# A nanobody at the surface of a CinA domain

We start with a nanobody seated against a largely helical patch of a bacterial CinA C-terminal domain-containing protein.

Our binder: QVQLQESGGGLVQAGGSLRLSCAKSGRTESFYPMGWFRQAPGKEREFVAAIKLSGDRTNYADSVKGRFTILRDKGMNTAYLQMNSLEPEDTAVYYCAALGRSPHPYRPTQFWGQGTQVTVSS

Its target: MIEISHKLVNALKERNLTLSTAESITGGLVAKLITDIPGSSKVYLGGIVAYSPKAKIEILKIDRKIVEMLGTVDPLVAELMSTNVRNLFKSDIGLSTTGIAGPDPIEGKPGNFSKQQKLCL

Folding the sequences together gives this model.
């Protein structure tokens, strides 16, 4: 976990890119793992813990009907979370997590990106 | 263009059952889920049930859990809503919905049917 966080922060610094995060079941753990890395403040803009479906809809502006039809664990919802948090923070990259508990970092990509990660306990 | 056609609505006594069908027609990319919404007079359209193409995962509104079952025929592009133990509160126009993907900007396209009336009498 911490090795991956170091790699992420270093890669962002080397490329002069910024990152934001949208988390659900990870509850802020991804943000914590990133901010624990020295120098992360130069690349990490912040994140949203969109834990409830309401937060995904009202804060991250995901269409209510999409959330209702797909549920909150769907790859498409994760992609919308990452896209919309990037737009919210004006970062280069957005990274999202949604699913069943357990922390697995999800790689984001510049510009046209999104990723869903499913975590099981 | 994708078109959705509902069928199977009608008048039924409370406690009875109906099965709705939604047939998808037209040229289109593969769609992720199909589902049902309903609108009673004077109310906003509300979610009822959805089923995803892969894995046949389902999602239901709390008000219909245990009474309604959504099914899908993958080869025929048809979704079904089996409605059991119907109550007068289930009276509404039922709309079929489907989602399609757009790669960028990432916004699924929404497709809607014309609706079918379900009326549940005492």

Nothing here is measured in a lab: both the structures and the effects on binding are computed. Numbering runs sequentially along each chain, without an antibody scheme.

The binder surrounds target Met69 with Pro33, Phe37, Phe47, Ala50, Ala97 and Leu99. Its CDR2 loop adds polar contacts, while CDR3 reaches target Leu76 and Glu79. We build each mutant on the best design so far, our baseline.

## Around target Met69

We begin with N59H, L99G and Y106L. Binder Asn59 hydrogen-bonds to the target's Glu68 backbone, Leu99 covers target Ile66, Met69 and Leu70, and Tyr106 meets target Glu79. This mutant should bind far less avidly than the baseline. No reliable pose emerges; losing leucine's hydrophobic surface is one possible cause.

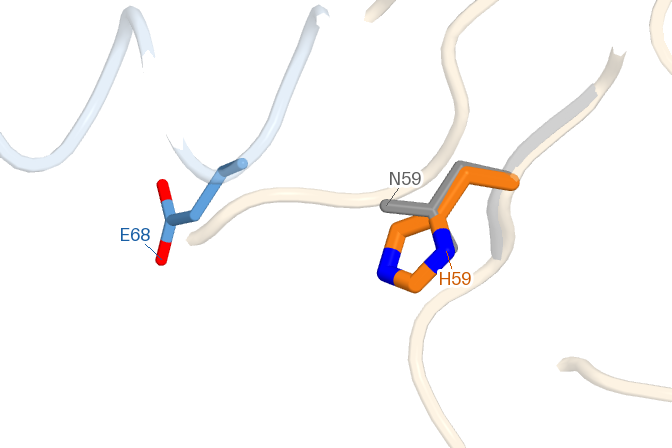
N59H overlaid on the earlier pose near target Glu68, with the old side chain gray, the new orange and the target blue. Dashes in these pictures mark polar contacts in a single prediction; the discussion ignores those that don't recur across predictions.

Next, L99M changes that same leucine, and R101I replaces an arginine with no steady contact. The pair is expected to weaken the complex. Met99 keeps leucine's partners and Ile101 reaches target Leu76, but binder Gln110 trades its hydrogen bond with target Asp63 for contact with Lys65, perhaps a poor exchange.

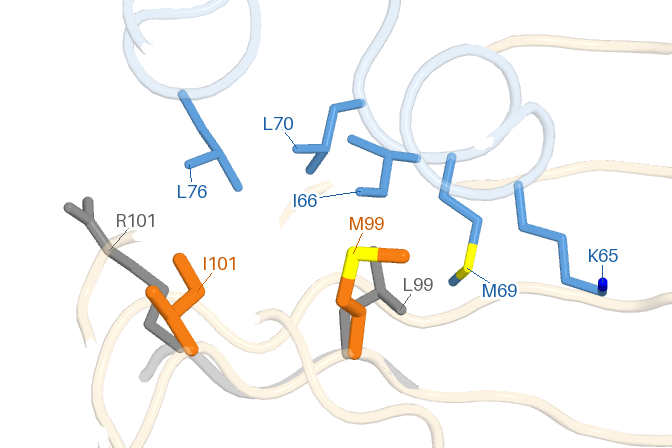
L99M and R101I near target Ile66, Met69, Leu70 and Leu76, with the old binder overlaid on the new pose.

Now take P33Q and A97V. Both original residues touch target Met69, and the proline also meets Leu70. With these included, the binder is predicted to fall far below the baseline. Its placement becomes uncertain, possibly because larger side chains crowd the methionine.

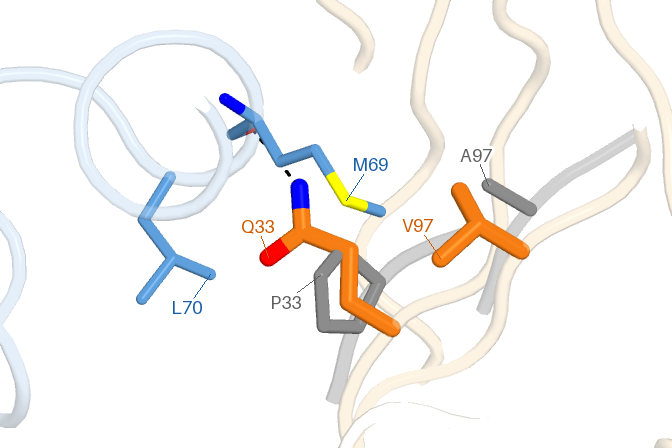
P33Q and A97V beside target Met69 and Leu70.

L99I, Y106H and R107Y change the central leucine, the tyrosine against target Glu79 and an arginine grazing target Leu80. Together they probably tighten binding, by this prediction, and we carry all three forward. Ile99 touches target Ile66 and Met69, His106 stays against target Glu79, and Tyr107 has no steady partner. These contacts do not explain the gain.

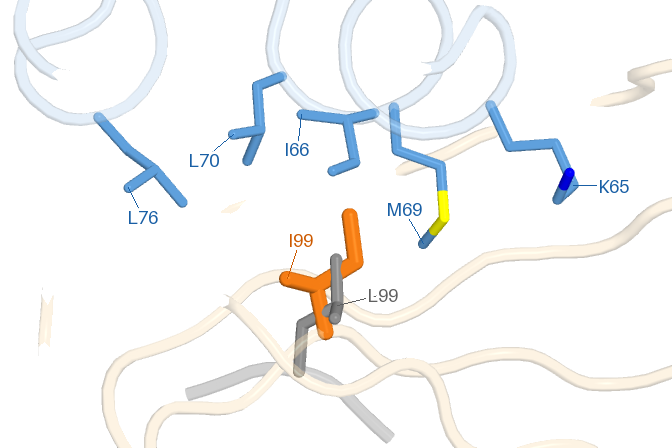
L99I among target Ile66, Met69 and Leu70.

## CDR2 and the hydrophobic patch

A50V and N59F replace the alanine against target Met69 and the asparagine bonded to target Glu68. Per the model, they probably impair recognition severely. There is no dependable pose, but phenylalanine cannot supply that hydrogen bond, and valine may be too bulky.

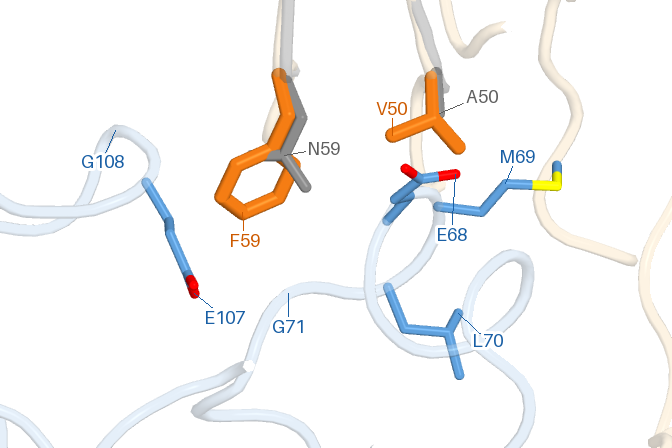
A50V and N59F overlaid on the earlier pose near target Glu68, Met69 and Leu70.

At the same sites, we try A50V with N59E. This mutant greatly underperforms the baseline in predicted binding, again without a settled pose. Target Glu68 might repel the glutamate, though the shared valine could explain both results.

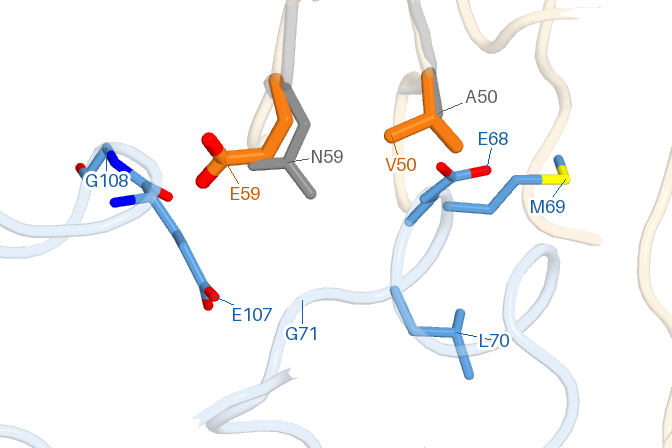
A50V and N59E overlaid on the earlier pose near target Glu68, Met69 and Leu70.

N59G removes that hydrogen-bonding side chain, while P108N replaces a proline lying against target Ile66, Leu76 and Leu80. We expect much less avid binding than the baseline's. The binder cannot be placed reliably; a polar asparagine may suit that greasy patch poorly.

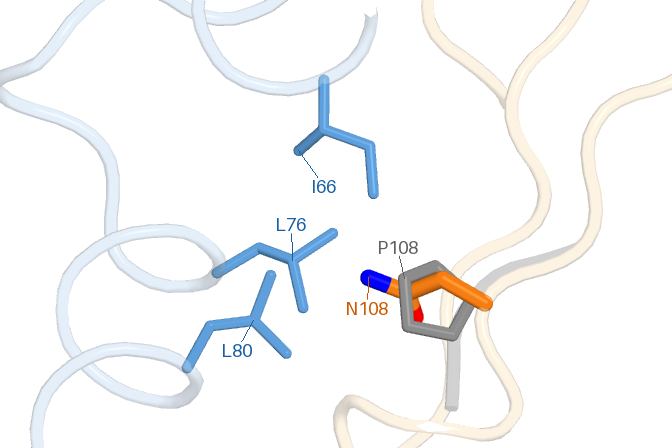
P108N overlaid on the earlier pose near target Ile66, Leu76 and Leu80.

Consider K52E with I99F. Binder Lys52 touches target Leu70, bonds to its backbone and forms a salt bridge with target Asp74; binder Ile99 meets target Ile66 and Met69. Note that the complex is expected to weaken greatly. Without a trustworthy pose, charge repulsion and aromatic crowding remain guesses.

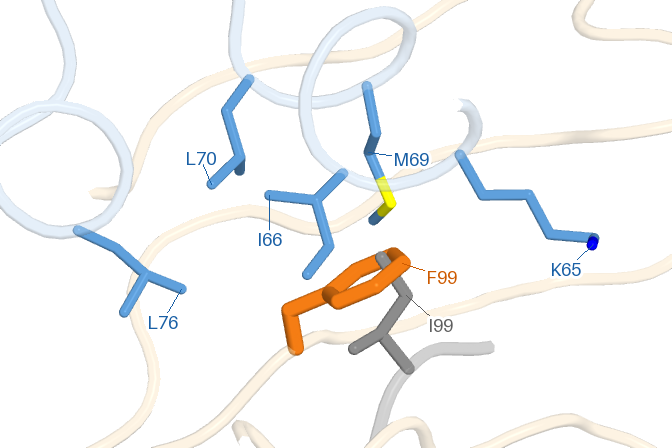
I99F beside target Ile66, Met69 and Leu70.

N59Y and I99R revisit the bond to target Glu68 and the contact with target Ile66 and Met69. As long as both are included, the binder is predicted to trail the baseline badly. Its position is unresolved, plausibly because burying arginine's charge is costly.

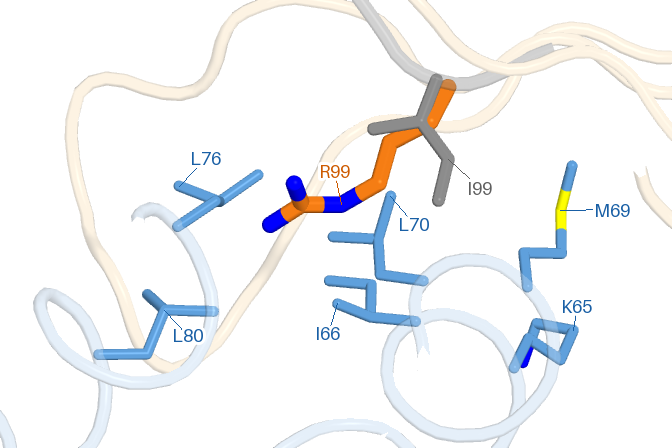
I99R overlaid on the earlier pose near target Ile66, Met69 and Leu70.

K52F, R57W and H106K replace the lysine at target Leu70 and Asp74, an arginine against target Lys109 and the histidine at target Glu79. Modelled binding is probably far looser. Phe52 meets target Leu70 and Lys109, and Trp57 spreads over target Met69 to Gly71 and bonds to the target's Glu107 backbone. However, Lys106 only skims target Glu79, binder Arg101 loses its salt bridge there, and binder Phe47 and Ala97 leave target Met69. The new rings may displace the core.

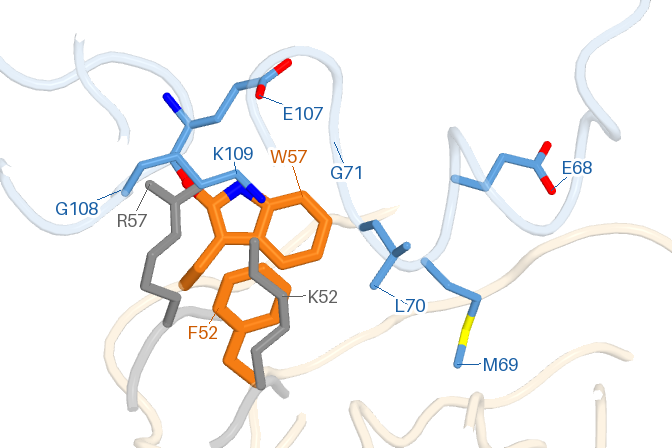
K52F and R57W near target Met69, Leu70, Glu107 and Lys109.

P33A and K52I change the proline over target Met69 and Leu70, and that same lysine. Per the model, recognition probably improves, so both join the baseline. Ala33 makes only light contact, and Ile52 rests against target Leu70. Binder Arg57 takes over the lysine's backbone bond and salt bridge, while binder Tyr32 reaches target Leu76. This rearrangement may outweigh losing the links from Asn59 to target Glu68 and from Arg101 to target Glu79.

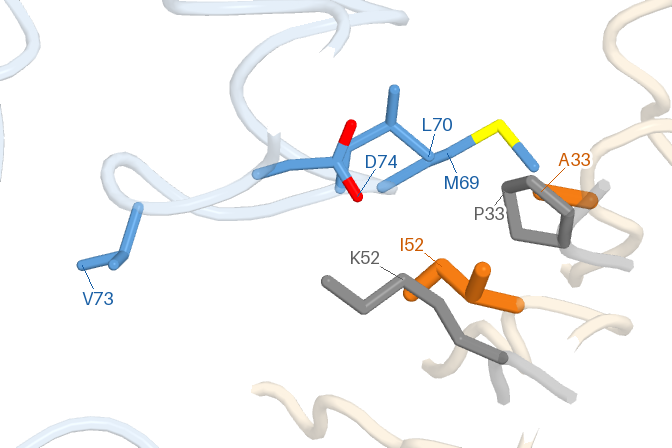
P33A and K52I near target Met69, Leu70 and Asp74.

## Target Asp74 and its surroundings

R57I replaces the arginine now bonded to target Leu70 and Asp74, and Q110R a glutamine contacting target Asp63 and Lys65. This mutant underperforms the baseline in computed binding. Neither newcomer finds a steady partner, and binder His104 loses a hydrogen bond to target Glu79, so missing polar links are a likely cause.

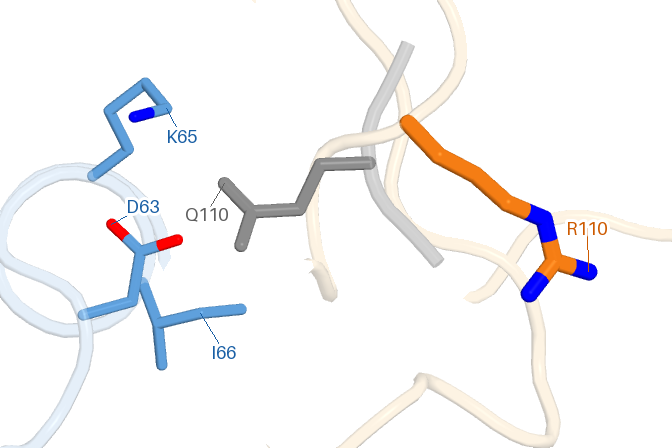
Q110R near target Asp63, Lys65 and Ile66.

Y32F comes with R57E, at that same arginine. Binder Tyr32 lies against target Leu70 and Leu76 and hydrogen-bonds to Asp74. The mutant should, by prediction, bind far less avidly. Phe32 retains only target Leu76, Glu57 pairs with target Lys109, and the binder's His104 bond goes. Abandoning target Asp74 may be the main cost.

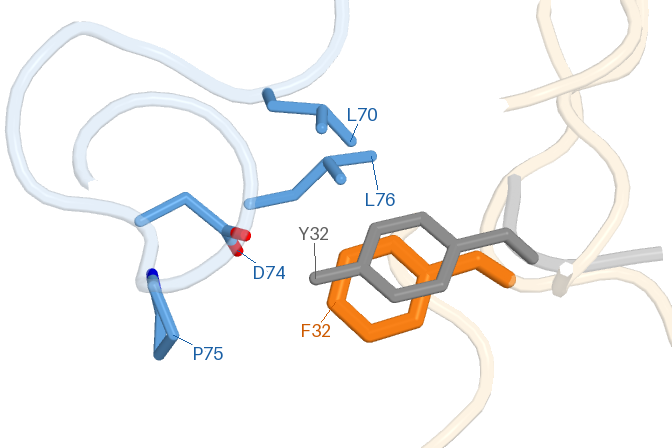
Y32F near target Leu70, Asp74 and Leu76.

Y32N shortens that tyrosine, and G35L enlarges a glycine that just brushes target Met69. They are expected to weaken the complex sharply. No clear pose results; asparagine may fall short, or leucine may lack room.

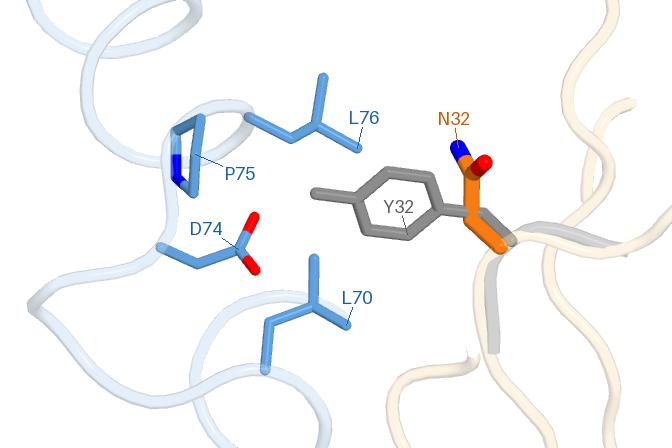
Y32N overlaid on the earlier pose near target Leu70, Asp74 and Leu76.

A33R and I52L change the alanine grazing target Met69 and Leu70 and the isoleucine against Leu70. With both included, predicted binding falls far below the baseline. Arg33 bonds to the backbone of both target residues, but Leu52 leaves Leu70 and only grazes target Asp74. Binder Arg57 and His104 lose hydrogen bonds, and binder Asn59 switches from target Met69 to Glu68. The new bonds seem to cost the surrounding fit.

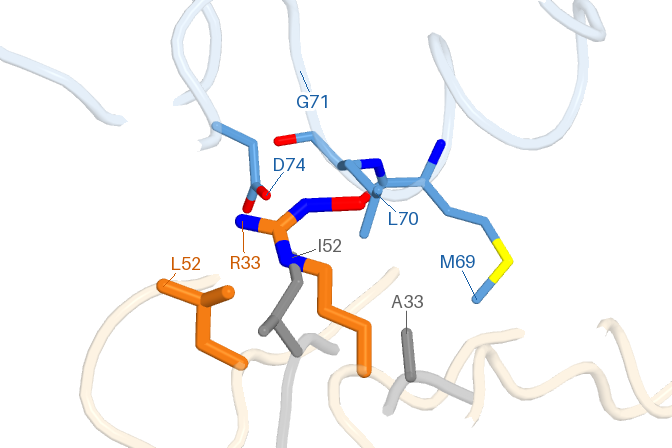
A33R and I52L near target Met69, Leu70 and Asp74.

## Along CDR3

P108V replaces the proline against target Ile66 and Leu76, and Q110L the glutamine bonded to target Asp63. They probably leave modelled binding tighter, and we keep both. Val108 meets target Leu76 and Leu80, Leu110 lies along target Lys65, and binder Arg101 gains target Leu76 and a salt bridge to Glu79. Better hydrophobic fit may offset lost contacts, including the hydrogen bonds from binder Gln110 and His104.

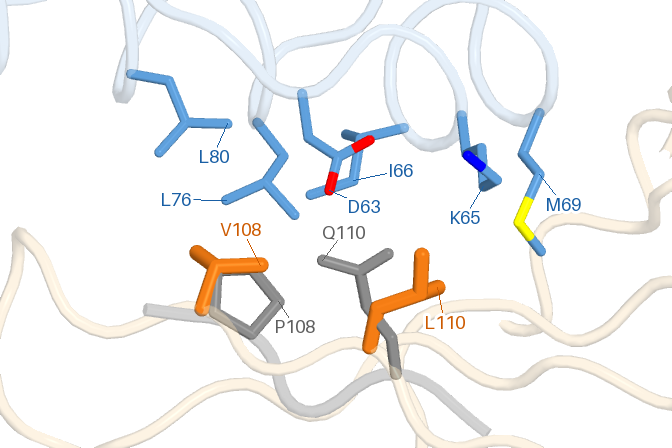
P108V and Q110L near target Asp63, Lys65, Leu76 and Leu80.

D56G changes an aspartate without a steady partner, and P105T a proline at the fringe of target Glu79. Per the model, recognition probably stays about the same, and the baseline stands. Neither new residue holds a contact, suggesting peripheral positions.

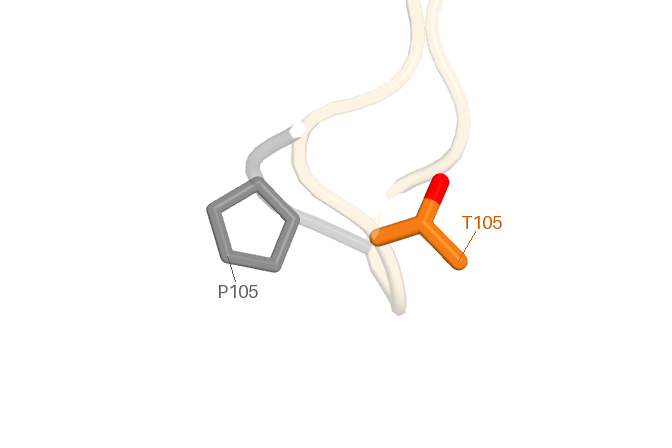
P105T, with the old binder overlaid on the new pose and no target residue close enough to draw.

Y32R, R57T and P105V replace the tyrosine and arginine holding target Asp74, plus that fringe proline. This mutant roughly matches the baseline in predicted binding and is not carried forward. Thr57 and Val105 lack steady contacts, but Arg32 touches target Leu76 and forms a salt bridge with target Asp74, apparently standing in for binder Arg57.

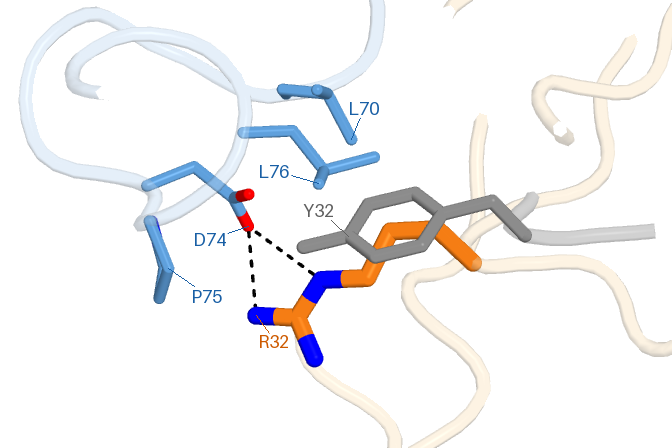
Y32R near target Leu70, Asp74 and Leu76.

## The whole interface

Our best design combines P33A, K52I, L99I, Y106H, R107Y, P108V and Q110L. It is predicted to bind far better than the start, with a confidently modelled interface.

Its sequence: QVQLQESGGGLVQAGGSLRLSCAKSGRTESFYAMGWFRQAPGKEREFVAAIILSGDRTNYADSVKGRFTILRDKGMNTAYLQMNSLEPEDTAVYYCAAIGRSPHPHYVTLFWGQGTQVTVSS

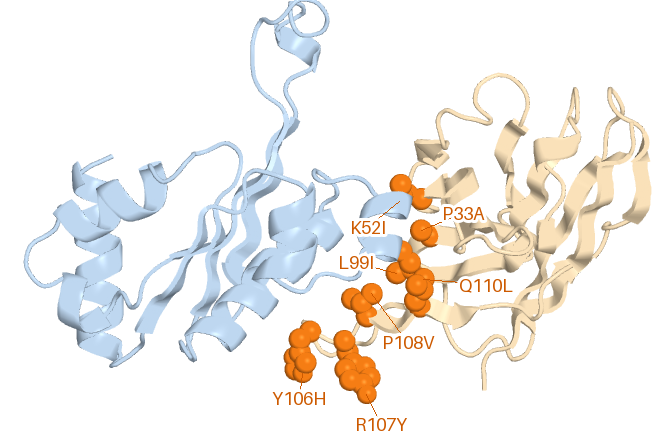
The final complex, with the target pale blue, the binder pale orange and side chains changed from the start as orange spheres.

So what does this target want? Since substitutions always come in groups, individual preferences are inferences. The predictions favor a hydrophobic cradle for target Met69 and Leu70: binder Phe37 and Phe47, small residues at 33, 35, 50 and 97, and isoleucines at 52 and 99. They also favor keeping binder Asn59, which ends up bonded to the target's Met69 backbone.

Around that core, they favor a positive partner for target Asp74, either binder Arg57 supported by Tyr32 or an arginine at 32. Binder Arg101 complements target Glu79, Val108 covers target Leu76 and Leu80, and Leu110 and Trp112 offer nonpolar surface to target Lys65.

They argue against crowding the cradle, putting glycine, an aromatic ring or a charge at binder position 99, placing acids at 52, 57 or 59, and leaving target Asp74 unpaired.